# Side-chain swaps in a minibinder against a Bacillota transposase

The target is a transposase from Bacillota, or possibly one domain of it.

Target sequence: MNEIFIKSLYKTIVQDKELYRNQLDNSNIDKVTEEYLKQVLELYNDASQDKKDALVDFIELIMIDTISNMLGIIDGSSTLSGCDAESKLYLDGIDTDNELQDLFLEYVEEIDE

Starting binder sequence: SRERERNRRFQRAARQEFKVFGKAIRRAARKATEGQKRQVENLEKELRHLNFLVIRKLTPEEREEIARLIERLAERIERLAEQQ

This is the structural model for those sequences.
């Protein structure tokens, strides 16, 4: 169950990096109201295809790091500021044994091969 | 490969140590006096930083450096616990 959970977590969140690529590729900068997004689109639209691909890869990196940090907090291998609670995840009442961060990162490594 | 297996073993071992550290830091946070809150916060930040450093594949040199940082963090946690 743990392996299904972390693989499904990756597929649900990390593989959605393509939504951000599509948003960047297809946004009309003249219709964007947020100033920071206009600046991002100016940078993106001027970039070579290689740099556009690197940006999307960086978005993926942030997604992976964020999920990993959350799993580490859940497993107890990382900490929260201001919260000293002990946490444990159960899936259908079954203890995940604090191994979710390890399994997730090992799956990410398999995909990168 | 043998290098990939060495890295994976190091990462798993490091994260086991991080679980021990996390538990000790949370215990220290519960016992912290007002004068100790900053010290606890610094320990929390360092553990988060070490967890971040271990997310990716590491070179042998990076593994050695991180091992030294782990040892130093263990010593800092122990010293705080002794003060409580």
């Amino acid at each position: 169950m743990n392996e299904i959970f972390i693989k499904s977590l990756y597929k649900t969140i990390v593989q959605d990096k393509e939504l951000y690529r599509n948003q960047l590729d297809n946004s009309n900068i003249d219709k964007v109201t947020e100033e920071y997004l206009k600046q991002v689109l100016e940078l993106y639209n001027d970039a070579s295809q290689d740099k556009k691909d690197a940006l999307v890869d960086f978005i993926e990196l942030i997604m992976i790091d964020t999920i990993s940090n959350m799993l580490g907090i859940i497993d107890g291998s990382s900490t929260l500021s201001g919260c000293d609670a002990e946490s444990k995840l159960y899936l259908d009442g079954i203890d995940t044994d604090n191994e979710l961060q390890d399994l997730f990162l090992e799956y990410v490594e398999e995909i990168d091969e | 490969s043998r290098e990939r297996e060495r890295n994976r073993r190091f990462q798993r071992a490091a994260r086991q140590e991080f679980k021990v550290f996390g538990k000790a830091i949370r215990r220290a946070a519960r016992k912290a006096t007002e004068g100790q809150k900053r010290q606890v916060e610094n320990l929390e930040k360092e553990l988060r930083h070490l967890n971040f450093l271990v997310i990716r594949k590491l070179t042998p040199e990076e593994r050695e450096e991180i091992a030294r940082l782990i040892e130093r963090l263990a010593e800092r946690i122990e010293r705080l616990a002794e003060q409580q």

All structures and binding outcomes here are computed predictions, and none has been measured experimentally.

## The acidic loop and its neighbours

The first variant, Arg26→Asp in binder helix 1, is classed as sharply reducing predicted affinity. Arg26 lies against target Asp84 and forms a salt bridge with Glu86, whereas the variant finds no reliable binding arrangement. A carboxylate is probably repelled by these acids. The starting design remains the current lead.

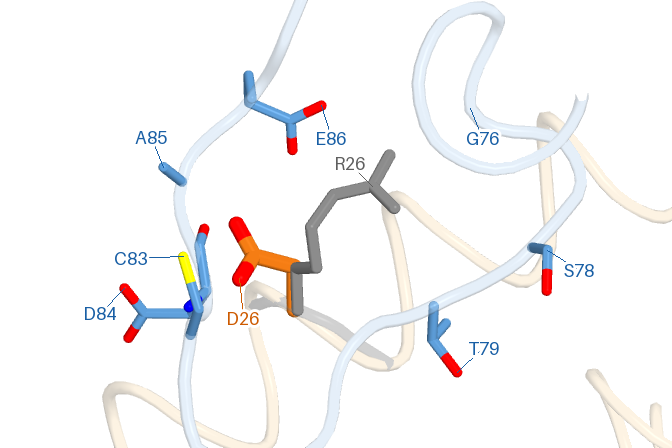
Arg26→Asp, overlaid on the earlier pose near target Asp84 and Glu86, with the old side chain gray, the new one orange and target residues blue. Here and below, any dashes link polar atoms that lie close in one sampled model; the discussion ignores those that don't recur across predictions.

With Glu44→His and Ile55→Asn in helix 2, the binder is predicted to outbind the current lead. Glu44 hydrogen-bonds to target Thr79 through its backbone; histidine also bonds to Thr79 and adds contact with Ser81. Ile55 rests against target Asp65 and Ser68, while asparagine hydrogen-bonds to Ser68 and meets Leu105. Both plausibly suit these hydroxyl-bearing sites, though their contributions cannot be separated. Both are carried forward.

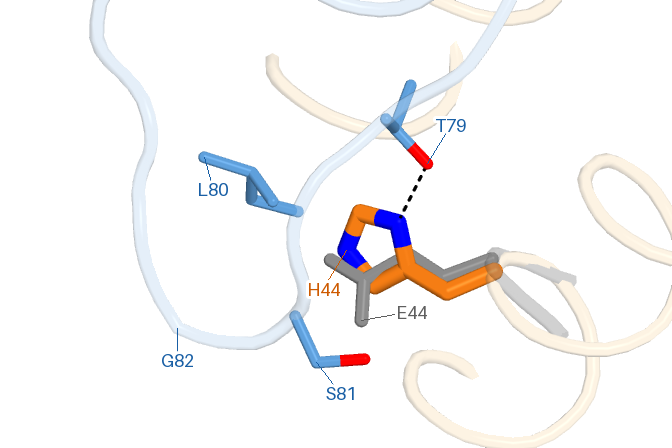
Glu44→His beside target Thr79 and Ser81.

## The edges of the interface

With Arg56→Tyr, in the loop after helix 2, modelled binding comes out about equal to the current lead's. A salt bridge to target Asp65 gives way to a hydrogen bond and contact with Leu61, perhaps an even trade. Arg56 stays.

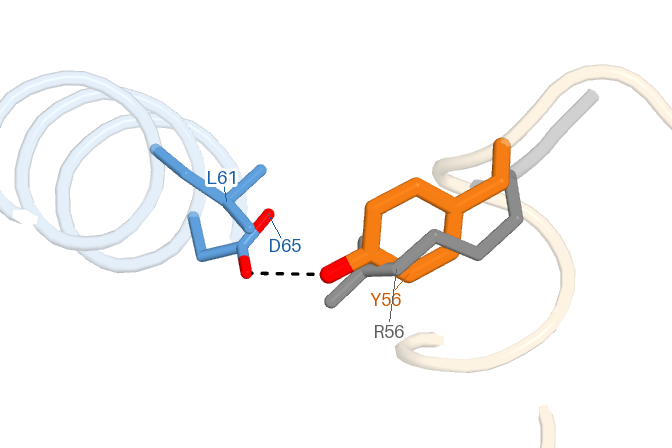
Arg56→Tyr near target Leu61 and Asp65.

Lys23→Arg in helix 1 appears neutral in the predictions. Lysine rests against target Glu86, and arginine, though equally charged, only grazes it. The swap is not kept.

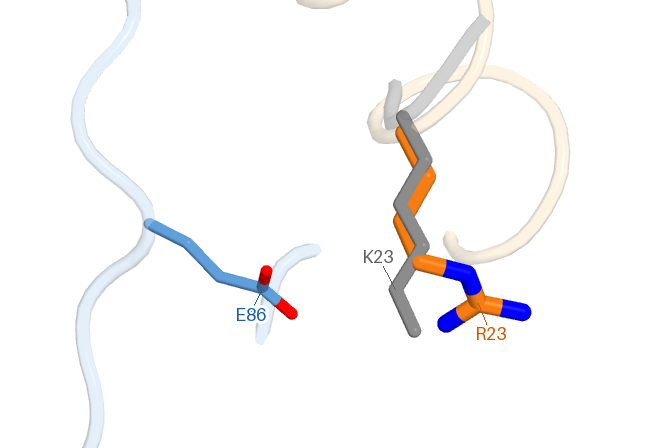
Lys23→Arg near target Glu86.

Phe52→Lys in helix 2 is classed as enhancing predicted affinity and joins the current lead. Phenylalanine skims target Asp65, lysine skims Asn69, and binder Arg56 loses its bridge to Asp65. These contacts do not explain the gain, though a polar side chain may suit this polar edge better than an aromatic ring.

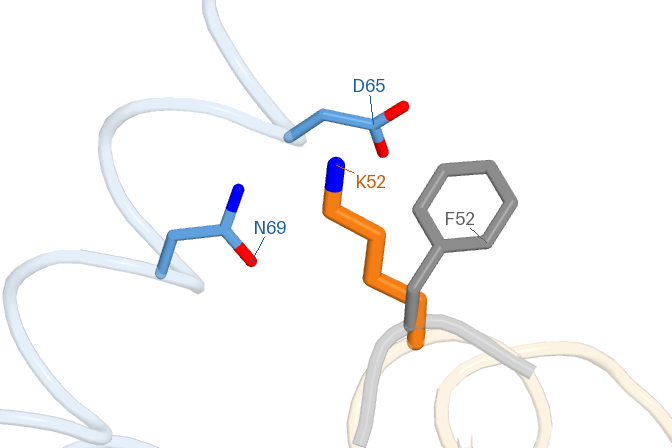
Phe52→Lys near target Asp65 and Asn69.

## The charged face of helix 1 and the polar face of helix 2

With Phe18→Gln, Lys23→Asn and Arg26→Asn in helix 1, the binder is expected to underperform the current lead. Position 18 still meets target Ser77 and position 23 still brushes Glu86, but Asn26 keeps only the Asp84 contact and loses the Glu86 salt bridge. Removing positive charge near these acids is a plausible cause, although no swap is isolated. All are dropped.

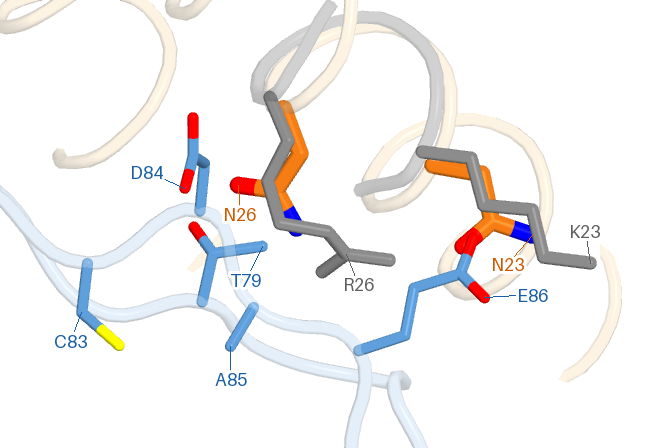
Arg26→Asn and Lys23→Asn near target Asp84 and Glu86.

With Arg15→Lys in helix 1, computed binding comes out weaker, and arginine stays. Lysine preserves the salt bridge to target Asp102 and hydrogen-bonds to Gln101, which arginine lies against. However, binder Arg12 no longer nestles against Asp102, and binder Asn55 loses its bond to target Ser68. Charge alone seems insufficient; arginine's reach and flat guanidinium group may matter too.

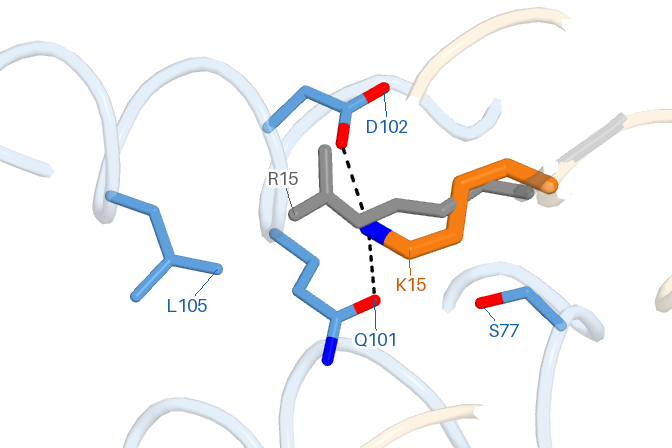
Arg15→Lys beside target Gln101 and Asp102.

Together, Arg48→Ala, Lys52→Gln and Asn55→Ile in helix 2 appear to compromise predicted binding severely. Alanine forfeits hydrogen bonds to target Ser81 and the Thr79 backbone, and isoleucine touches target Ser68 without bonding to it. Gln52 gains bonds to target Asp65 and Asn69, apparently too little compensation. The current lead is unchanged.

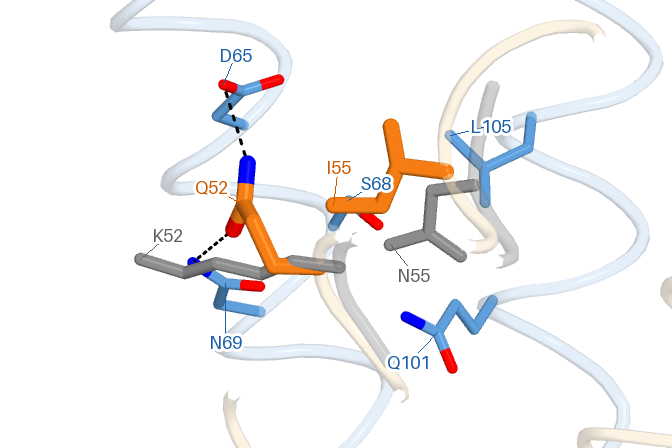
Asn55→Ile and Lys52→Gln near target Asp65, Ser68 and Asn69.

The pairing of Arg15→Glu in helix 1 with Leu47→Ala in helix 2 is classed as greatly reducing predicted affinity and is discarded. In the current lead, Arg15 bridges to target Asp102 and Leu47 leans on Thr79; the variant has no dependable pose. Repulsion from Asp102 is a likely factor, but the shortened leucine may contribute.

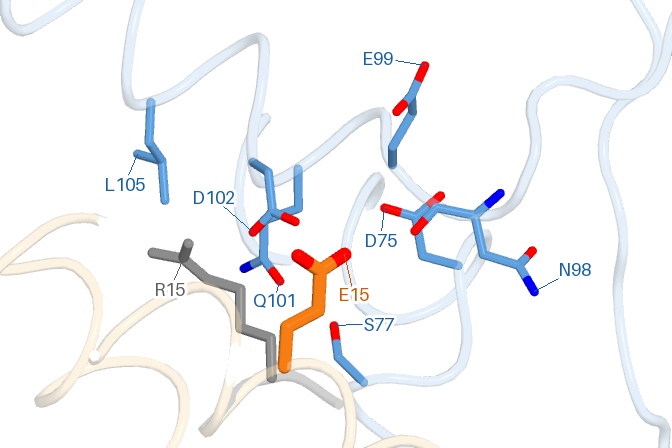
Arg15→Glu, overlaid on the earlier pose near target Gln101 and Asp102.

With Arg26→Lys in place, the binder is predicted to surpass the current lead, and the swap is adopted. Lysine retains arginine's contact with target Asp84 and bridge to Glu86, adding contact with Thr79 and a hydrogen bond to the Ala85 backbone. Binder Arg30 also gains a bridge to Asp84. This loop seems to want positive charge, with the slimmer lysine fitting more closely.

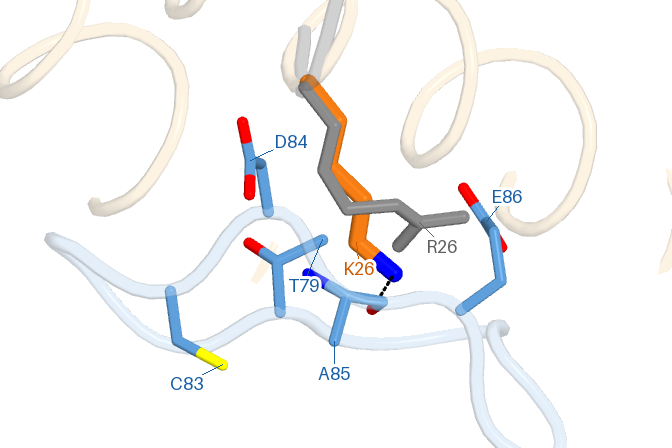
Arg26→Lys among target Thr79, Asp84, Ala85 and Glu86.

## The binder's periphery

With Arg4→Lys, near the start of helix 1, modelled binding is essentially unchanged. Both residues touch target Glu109 and bridge to Glu113, so either cation seems adequate. Arg4 remains.

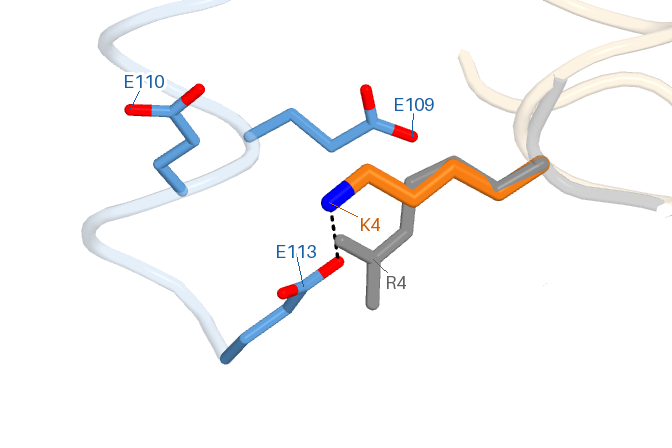
Arg4→Lys near target Glu109 and Glu113.

Ile66→Thr in helix 3 makes no clear difference to predicted binding and is set aside. Neither residue makes lasting contact with the target.

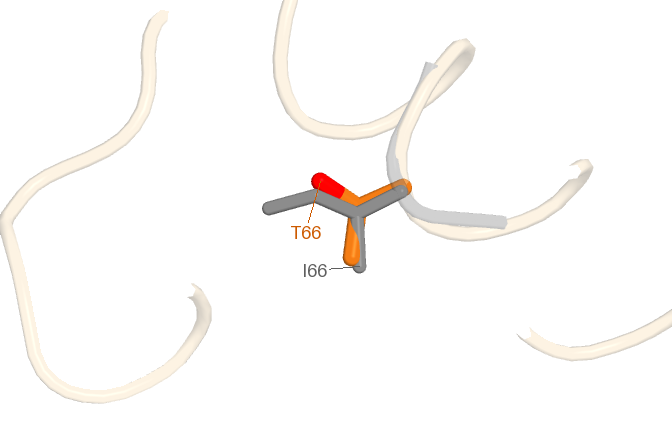
Ile66→Thr, with no target residue close enough to draw.

## Around target Asp102 and the serine-rich loop

The combination of Arg12→Glu, Arg15→Glu and Lys19→Tyr in helix 1 is classed as strongly reducing predicted affinity. In the current lead, both arginines bridge to target Asp102, and Arg12 also to Glu106. Lys19 lies along target Gly76 and Ser77 and bonds to the Asn98 backbone. The variant cannot be placed with confidence, plausibly because acids now face acids, and it is rejected.

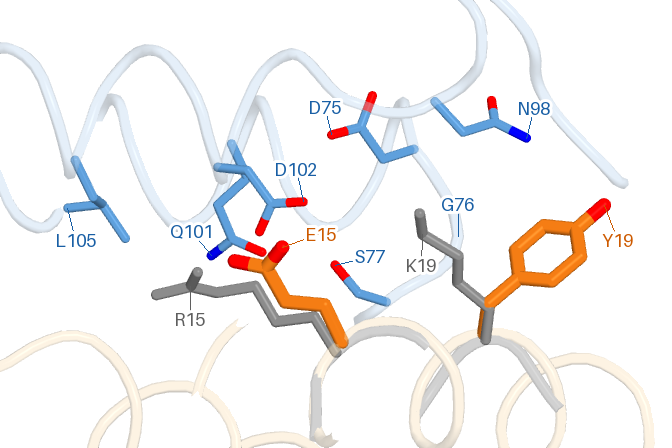
Lys19→Tyr and Arg15→Glu, overlaid on the earlier pose near target Ser77, Asn98 and Asp102.

With Lys19→Ser, Leu47→Thr and Arg48→His, the binder is expected to fall far short of the current lead. Again no trustworthy pose emerges. The shorter side chains may fail to reach target Gly76, Ser77 and Asn98 from helix 1, and Thr79 and Ser81 from helix 2. None is kept.

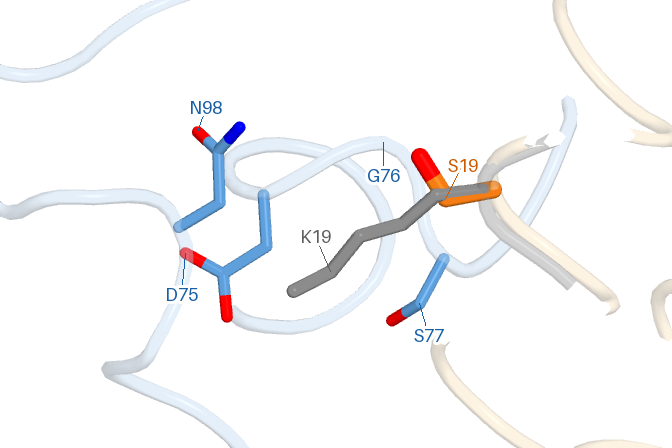
Lys19→Ser near target Gly76, Ser77 and Asn98.

With Arg48→Ala alone, computed binding comes out weaker. Alanine only brushes target Ser78, and the hydrogen bonds to Ser81 and the Thr79 backbone vanish. Binder Glu41 also loses its bond to Ser81, suggesting that Arg48 organizes its neighbours, and it is retained. The drop is smaller than when positions 52 and 55 changed too, albeit in an earlier lead.

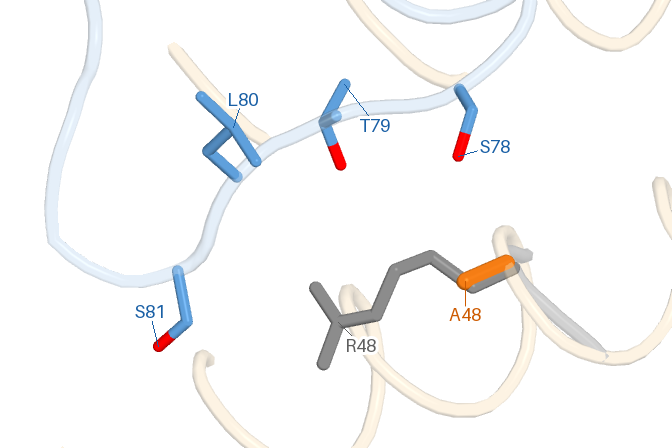
Arg48→Ala beside target Ser78, Thr79 and Ser81.

## The margins of the two binding helices

Asn7→Ser in helix 1, with Glu34→Pro and Val54→Leu in helix 2, appears to boost predicted binding, and all three are carried forward. None of the original residues contacts the target steadily, and of the replacements only Leu54 grazes it, at Leu105. Binder Arg15, Arg48 and Asn51 gain contacts while Leu47 and Asn55 lose some. A subtle reseating is possible, but the contacts single out no cause.

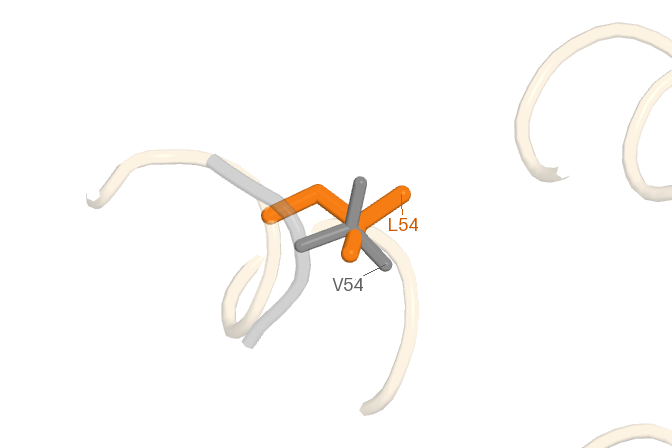
Val54→Leu, with no target residue close enough to draw.

Lys23→Arg, tried in this newer background, is classed as neutral for predicted affinity. Either side chain just reaches target Glu86, and lysine stays.

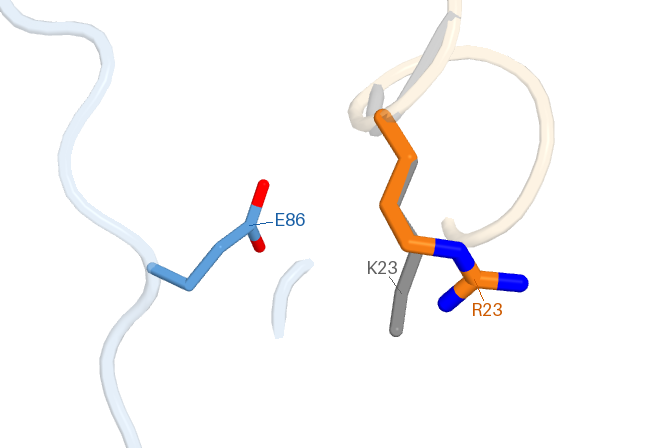
Lys23→Arg near target Glu86.

With Asn55→Arg in place, the binder is predicted to trail the current lead. Asparagine hydrogen-bonds to target Ser68 and Asn69; arginine keeps the Asn69 bond, meets Leu105 and bridges to Asp65, but gives up Ser68. Binder Arg48, Lys52 and Arg56 also lose contacts, so its bulk may disturb the fit. Asn55 is retained.

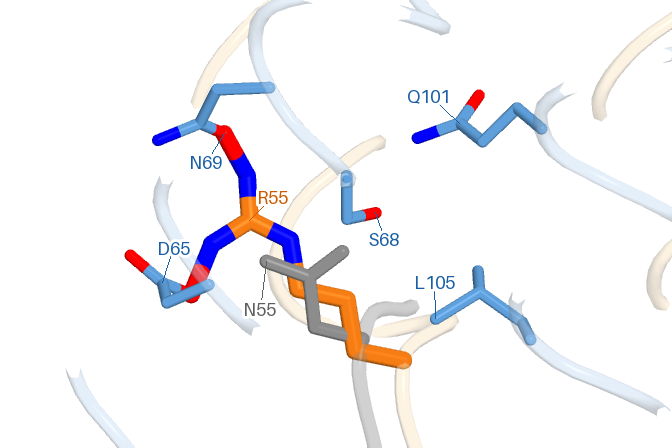
Asn55→Arg among target Asp65, Ser68, Asn69 and Leu105.

With Lys52→Glu, modelled binding comes out level with the current lead's, and the swap is not adopted. Lysine rests on target Asn69, which glutamate merely skims. Tolerance of this reversal suggests that the earlier gain came from replacing phenylalanine rather than adding positive charge.

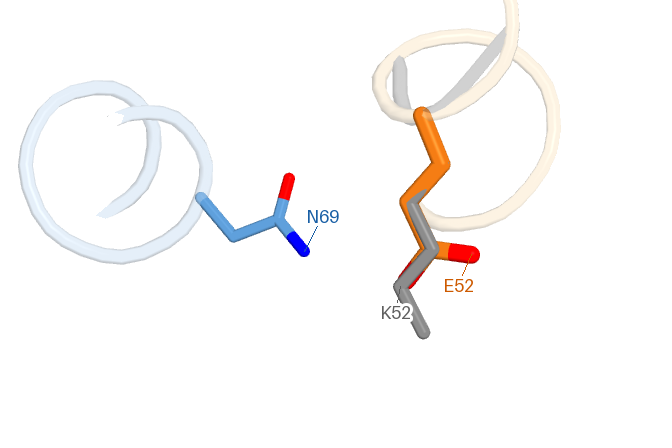
Lys52→Glu near target Asn69.

## What the target wants

The best design carries Asn7→Ser, Arg26→Lys, Glu34→Pro, Glu44→His, Phe52→Lys, Val54→Leu and Ile55→Asn. It is predicted to bind far better than the starting design, through a confidently modelled interface.

Final binder sequence: SRERERSRRFQRAARQEFKVFGKAIKRAARKATPGQKRQVENLHKELRHLNKLLNRKLTPEEREEIARLIERLAERIERLAEQQ

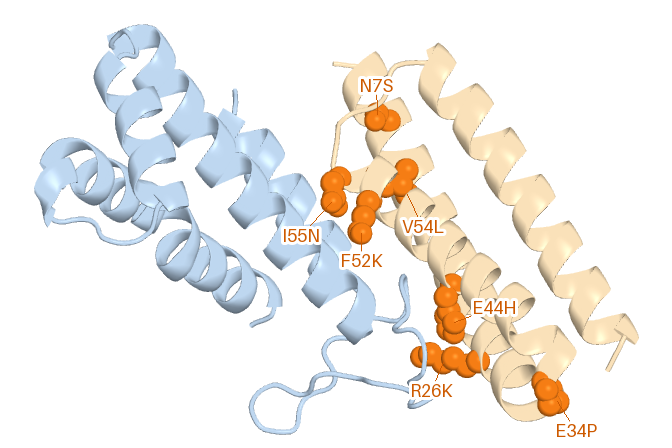
The final complex, with the target pale blue, the binder pale orange and side chains that differ from the start as orange spheres.

The predictions favor a positively charged helix 1. Binder arginines 8, 12 and 15 pair with target Glu109, Glu106 and Asp102, while Lys19 reaches the Asn98 backbone, and Lys26 and Arg30 engage Glu86 and Asp84. The choice of cation matters: arginine is preferred at 15 and lysine at 26, whereas either serves at 4 and 23.

On helix 2 they favor hydrogen-bonding side chains. Binder Arg48 holds target Thr79 and Ser81, supported by His44 and Glu41, and binder Asn51 bonds to target Ser77 and Gln101. Position 55 does best with a compact asparagine facing target Ser68 and Asn69, and position 52 with a polar residue of either charge.

The predictions argue against acids at binder position 26 and probably at 12 and 15, against truncating Arg48, and against arginine at 55, where an added salt bridge does not make up for the contacts lost around it.